# Minibinder mutations against a Kiritimatiellota ferredoxin domain protein

The target is a (2Fe-2S) ferredoxin domain-containing protein from Kiritimatiellota.

Target sequence: MNQQTTPYLCHIFVCTNVREKNPDNPGCGTKDSGELKSIIKQEISERGWKGKVRVSTTGCMGLCGSGPNVLLHPQGIHYAGVTRSSLGTILETVSELIAASNS

Starting binder: SEEEELLKNPELLKKAIRKRFSRLGLEEEAEKAVKKVEEGSIEEGFEEALRIAKKFDFASLYEFARALLKAARQ

In silico complex, binder last:
């Protein structure tokens, strides 16, 4: 087993764990989590952030009732109750992190 | 080009605008841009889409609207 630091300035984790364990309930946030990740991934590409920023999904984080959740690692920033139209706010935070890293 | 084909077919253009915006949860905003297209003000519709893309900070929507505006001005 080897230990290494993670390569990304910011790793964005999308967690929509609220209803994942009950797949028979269509009100579960599973569809929204796929859309949130997909939108963020497209925005990373459009902004030229590949290599610096990555998006992934996560399983349950124990934040029931707070979802959908987005977490920025290693910054330790957590966004709860995320909607598609609010993603721009998160992306602006990431943009500021990138700008600060270039100085 | 895809932009040129959309400009030739107003129903496809409106559908493409609605699809891009609704994916981002911006359905009400989409109708503002579509209304301009229906009124025959296509460039004003794309300028409205650019304004919305800046307000909500979506680069993908900005590039979509910018490409359409560029094609319309050629």
């Amino acid at each position: 087993m080897n230990q290494q630091t993670t390569p990304y300035l910011c790793h964005i984790f999308v967690c929509t764990n609220v209803r994942e364990k009950n797949p028979d309930n269509p009100g579960c946030g599973t569809k929204d989590s796929g859309e949130l990740k997909s939108i963020i991934k497209q925005e990373i590409s459009e902004r030229g952030w590949k290599g610096k920023v990555r998006v992934s999904t996560t399983g349950c984080m124990g934040l029931c009732g707070s979802g959908p959740n987005v977490l920025l690692h290693p910054q330790g920033i957590h966004y709860a109750g995320v909607t598609r139209s609010s993603l721009g706010t998160i992306l602006e935070t990431v943009s500021e992190l990138i700008a600060a890293s270039n100085s | 080009s895809e932009e040129e084909e959309l400009l030739k077919n107003p129903e496809l253009l409106k559908k493409a605008i609605r699809k891009r915006f609704s994916r981002l949860g911006l359905e009400e905003e989409a109708e503002k841009a579509v209304k301009k297209v229906e009124e025959g003000s296509i460039e004003e519709g794309f300028e409205e889409a650019l304004r919305i893309a800046k307000k909500f900070d979506f680069a993908s929507l900005y590039e979509f609207a910018r490409a359409l505006l560029k094609a319309a001005r050629q």

Every structure and binding outcome here comes from computation, not from experiment.

## Trial 1: L24Y

Binder L24, on helix 2, rests against target I39 and shares a backbone hydrogen bond with S85. With tyrosine there, the modelled interface improves, and L24Y is carried forward. Y24 keeps both contacts. Elsewhere, binder F58 gains target G88 and L91, binder A59 gains E46, and binder S60 loses Q42, so the ring may shift how the binder sits.

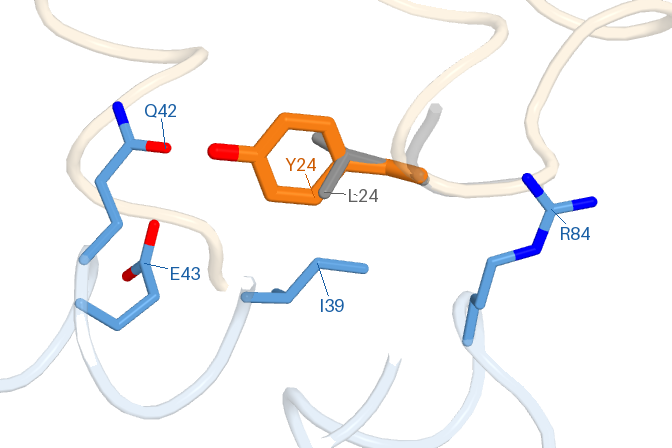
L24Y near target I39, Q42, E43 and R84, with the old side chain gray, the new one orange and target residues blue. In every panel, a dashed line is a polar contact in that particular model; the discussion ignores those that don't recur across predictions.

## Trial 2: Y24F and E63N

Binder Y24 touches target I39 and S85, while E63, on helix 5, lies near the similarly charged target E46. Predicted binding is improved, and both mutations are kept. F24 retains the same contacts, N63 hydrogen-bonds to E46, and binder S60 settles against target Q42 and E46. Relief of charge repulsion is a plausible reason, though neither mutation is tested alone.

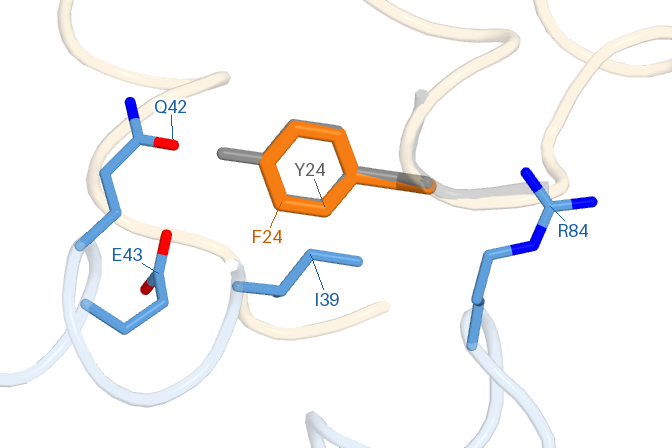
Y24F beside target I39, Q42, E43 and R84.

## Trial 3: E27V and A59L

Binder E27, on helix 3, forms a salt bridge with target R84. A59, on binder helix 5, lies against target E46 and R47, with a backbone hydrogen bond to E43. The modelled interface deteriorates sharply, and the pair is dropped. The binder can no longer be placed reliably, perhaps because valine cannot form the salt bridge or leucine crowds the target.

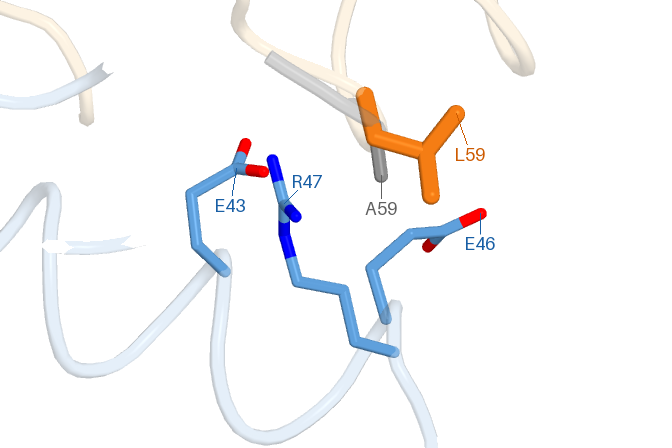
A59L with target E43, E46 and R47.

## Trial 4: R23L and F24L

On binder helix 2, R23 hydrogen-bonds to target S38 and Q42 and has a backbone bond to R84, while F24 contacts I39 and S85. Predicted binding is reduced, so neither mutation stays. L23 only grazes I39 and R84, L24 keeps the contacts of F24, and binder F58 trades target L91 for I39. Losing the arginine's hydrogen bonds and the ring's broad surface may both contribute.

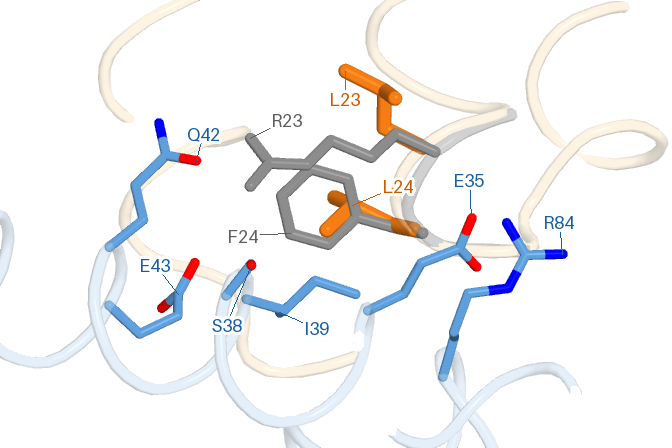
R23L and F24L near target S38, I39, Q42 and R84.

## Trial 5: A59S and S60R

Binder A59 touches target E43, E46 and R47. Its helix 5 neighbour S60 lies against Q42 and E46 and hydrogen-bonds to E43 through both backbone and side chain. Predicted binding is greatly reduced, and the best design so far stands. No dependable complex emerges. Arginine may be too large for this close approach, and serine may suit position 59 less than a plain methyl group.

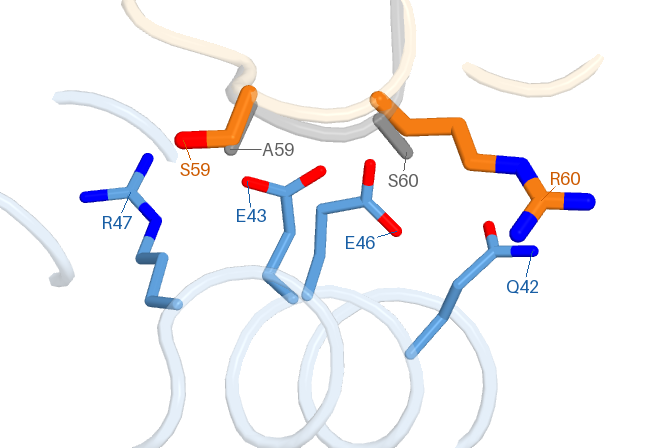
A59S and S60R with target Q42, E43, E46 and R47.

## Trial 6: S22W and N63R

Binder S22, on helix 2, has a backbone hydrogen bond to target R84, and binder N63 hydrogen-bonds to E46. The modelled interface deteriorates badly, and both mutations are discarded. Yet W22 keeps the backbone bond, and R63 lies against E46 in a salt bridge. These contacts do not explain the loss.

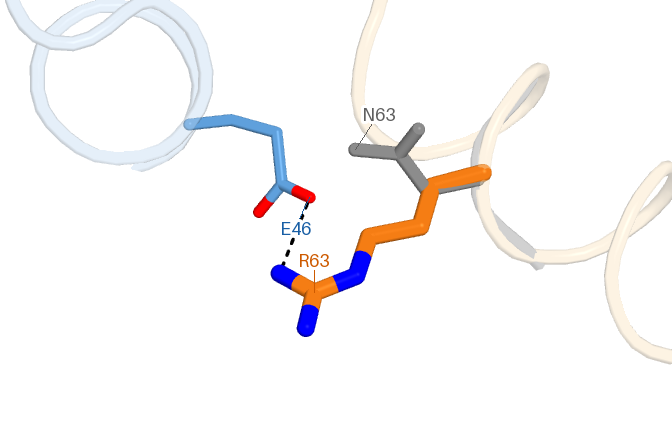
N63R next to target E46.

## Trial 7: F24Y and F56I

Binder F24 contacts target I39 and S85, and F56, on binder helix 4, also leans on S85. Predicted binding is heavily reduced, and the pair is set aside. The binder's position becomes uncertain. Because Y24 is tolerated in trial 1, suspicion falls on the branched isoleucine, which may cover S85 less well than a flat ring, but F56I is not isolated.

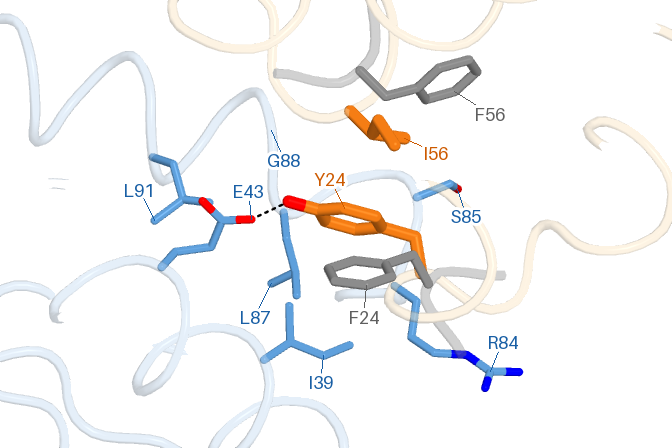
F24Y and F56I near target I39, R84, S85 and G88.

## Trial 8: R23Q and F58M

Binder R23 bonds to target S38, Q42 and R84. F58, in the binder loop before helix 5, nestles among target E43, S85, L87, G88 and L91. The modelled interface deteriorates severely, so neither mutation is kept. There is no trustworthy arrangement to inspect. Glutamine may lack the reach of arginine, and flexible methionine may fill the ring's space poorly.

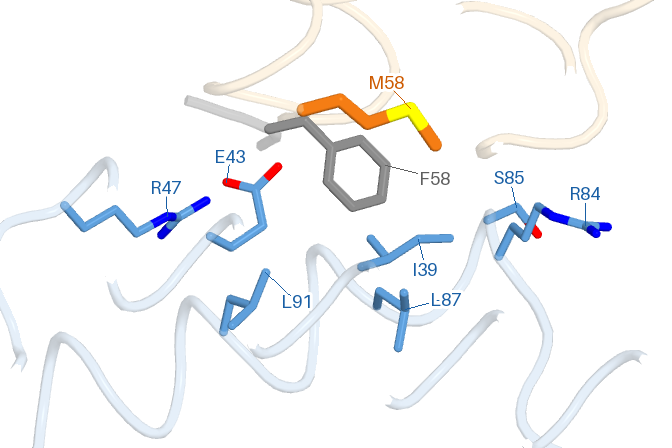
F58M among target I39, E43, S85, L87 and L91.

## Trial 9: L26S and F56Y

Binder L26, in the loop after helix 2, and binder F56 both rest on target S85. Predicted binding is much reduced, leaving the best design so far in place. The model finds no convincing fit. Both mutations bring a hydroxyl to a nonpolar position, which may disturb the packing around S85.

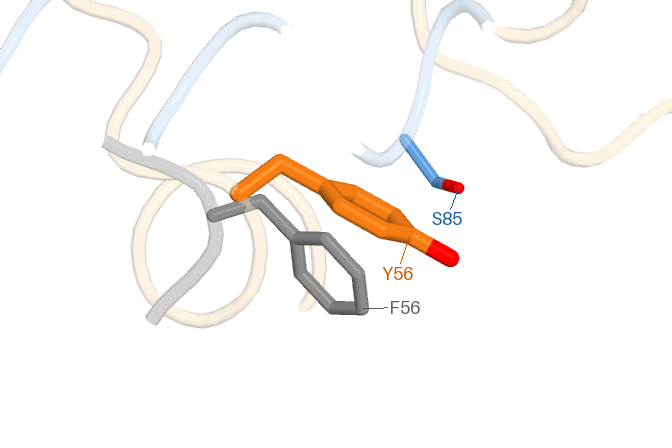
F56Y beside target S85.

## Trial 10: S60N

Binder S60 hydrogen-bonds to target E43 while touching Q42 and E46. With this single mutation the modelled interface deteriorates steeply, and serine stays. The variant has no well-defined placement. Asparagine can also form hydrogen bonds, so serine's small size and hydroxyl geometry probably matter more than polarity alone.

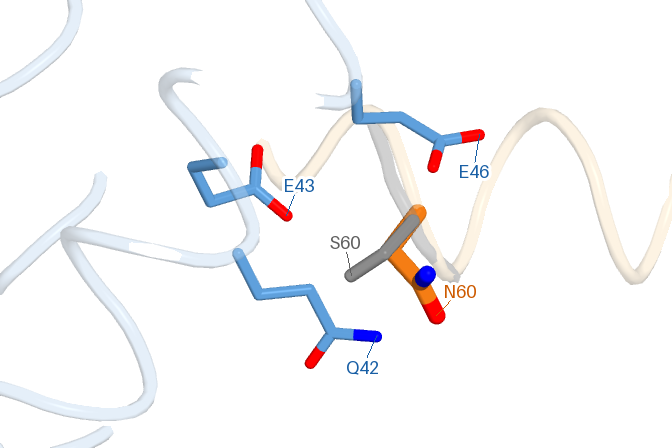
S60N with target Q42, E43 and E46.

## Trial 11: F58D

The ring of binder F58 contacts target L87 and L91, along with E43, S85 and G88. Predicted binding is drastically reduced, and the mutation is rejected. No reliable complex is obtained. Aspartate probably fails because it removes hydrophobic surface and puts a negative charge beside leucines and the acidic E43.

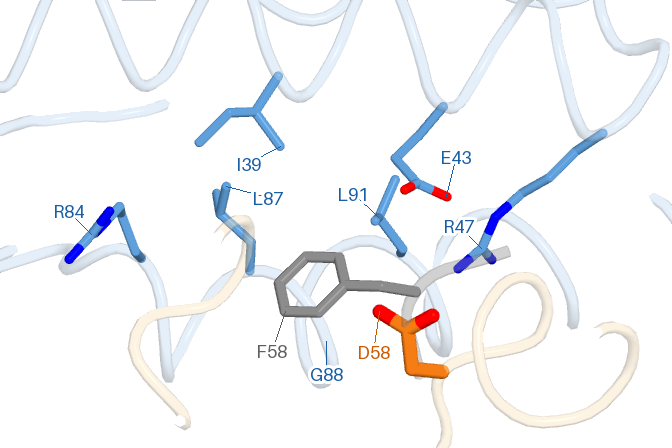
F58D among target I39, E43, L87, G88 and L91.

## Trial 12: S60D

Aspartate replaces binder S60, whose hydroxyl bonds to target E43 near Q42 and E46. The modelled interface deteriorates greatly, so S60 is retained. D60 keeps the backbone bond to E43 and hydrogen-bonds to Q42, but loses the side-chain bond to E43 and sits near the negative E46. Binder A59 also leaves target R47. The lost hydrogen-bond donor and added repulsion likely outweigh the new bond.

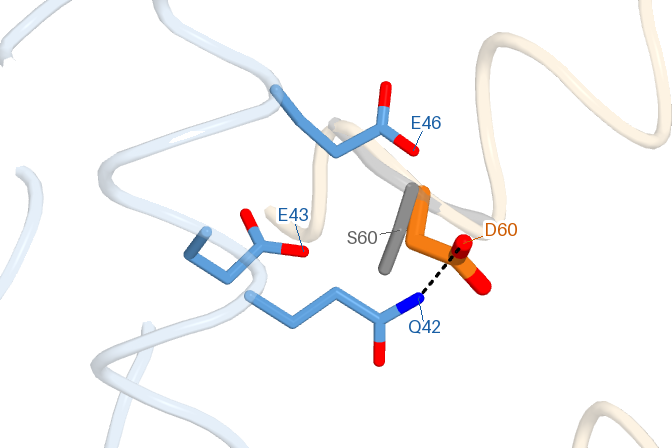
S60D beside target Q42, E43 and E46.

## Trial 13: F24Q

Binder F24 covers target I39, and its backbone pairs with that of S85. Predicted binding is strongly reduced, and phenylalanine remains. The model cannot settle on a bound arrangement. Leucine, tyrosine and phenylalanine all maintain the I39 contact, suggesting that this site needs more nonpolar surface than glutamine offers.

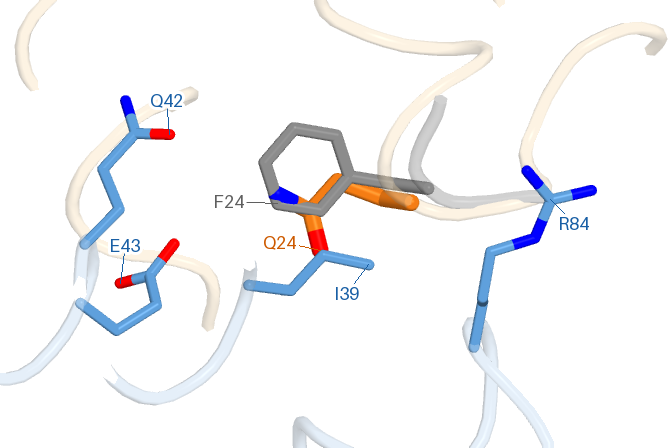
F24Q near target I39, Q42, E43 and R84.

## Trial 14: R23F and F58D

Binder R23 hydrogen-bonds to target S38, Q42 and R84, while binder F58 occupies the patch around L87 and L91. The modelled interface deteriorates sharply, and the pair is dropped. New contacts cannot be assigned with any certainty. F58D alone causes a large loss in trial 11, so the effect of R23F is unknown.

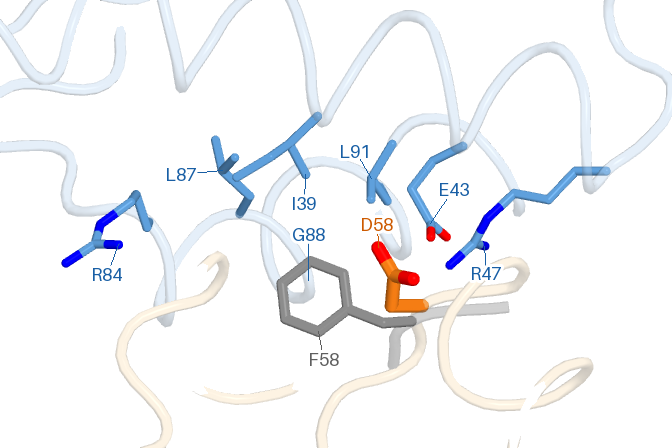
F58D, with the variant overlaid on the earlier design's pose, near target I39, E43, L87 and L91.

## Trial 15: S22A and F58A

Binder S22 meets target R84 through a backbone bond, and binder F58 touches E43, S85, L87, G88 and L91. Predicted binding is reduced by a wide margin, and neither mutation is adopted. The binder lacks a dependable placement. Alanine could keep a backbone bond but cannot fill a ring's space, making F58A the likelier cause, though it is not tested alone.

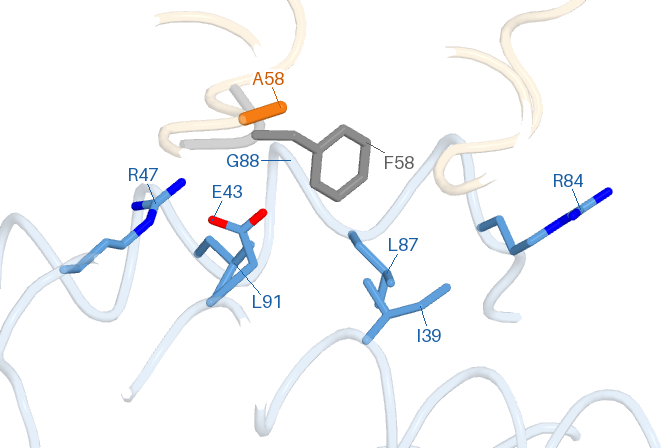
F58A among target I39, E43, L87, G88 and L91.

## Trial 16: D57N and Y62R

Binder loop residue D57 has a salt bridge and a backbone hydrogen bond with target R47, touches G88, and lies near the negative E92. Y62, on binder helix 5, makes no consistent target contact. The modelled interface improves greatly, and both mutations are kept.

N57 gives up the salt bridge but retains the backbone bond and G88 packing, and it hydrogen-bonds to R47, E92 and the G88 backbone. An amide both donates and accepts hydrogen bonds, which may suit a site between opposite charges. R62 shows only a like-charge approach to R47, so the contacts point toward D57N, but the two effects are not separated.

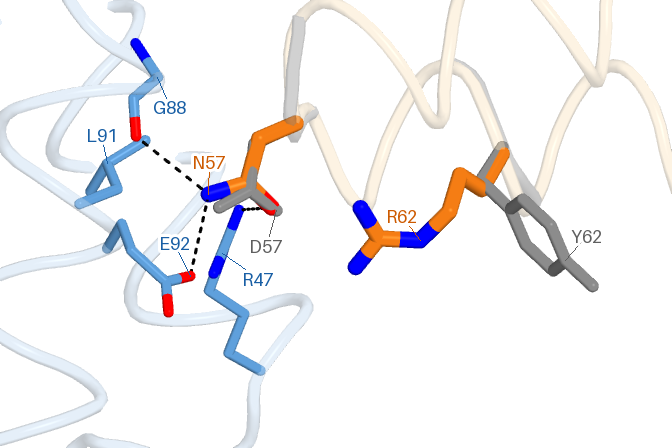
D57N and Y62R with target R47, G88, L91 and E92.

## The best design

The trial 16 variant ranks highest. It differs from the start by L24F, D57N, Y62R and E63N, and its predicted binding is greatly improved, with a confidently modelled interface.

Final binder: SEEEELLKNPELLKKAIRKRFSRFGLEEEAEKAVKKVEEGSIEEGFEEALRIAKKFNFASLRNFARALLKAARQ

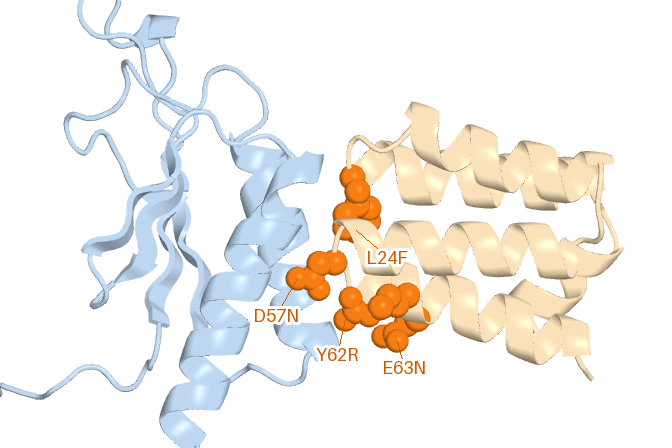
The final complex, with the target pale blue, the binder pale orange and side chains that differ from the start as orange spheres.

## What this target wants from a binder

The predictions favor nonpolar anchors on the binder: phenylalanine at 58 against target I39, L87, G88 and L91, and an aromatic ring at 24 over I39. They also favor a small serine at binder position 60, bonding to target E43. Single mutations support the importance of all three positions.

Paired mutations give less direct support for keeping binder R23 toward target S38 and Q42, E27 toward R84, L26 and F56 on S85, and a small A59 beside R47. The better designs use neutral asparagines instead of acids at binder positions 57 and 63, facing target E92 and E46. Binder R62 accompanies the largest gain, but its own value is unclear.

The predictions argue against aspartate at 58, glutamine at 24, and larger or acidic side chains at 60. They also caution against judging by salt bridges alone, since one variant gains a bridge and fares far worse, while the best design gives one up.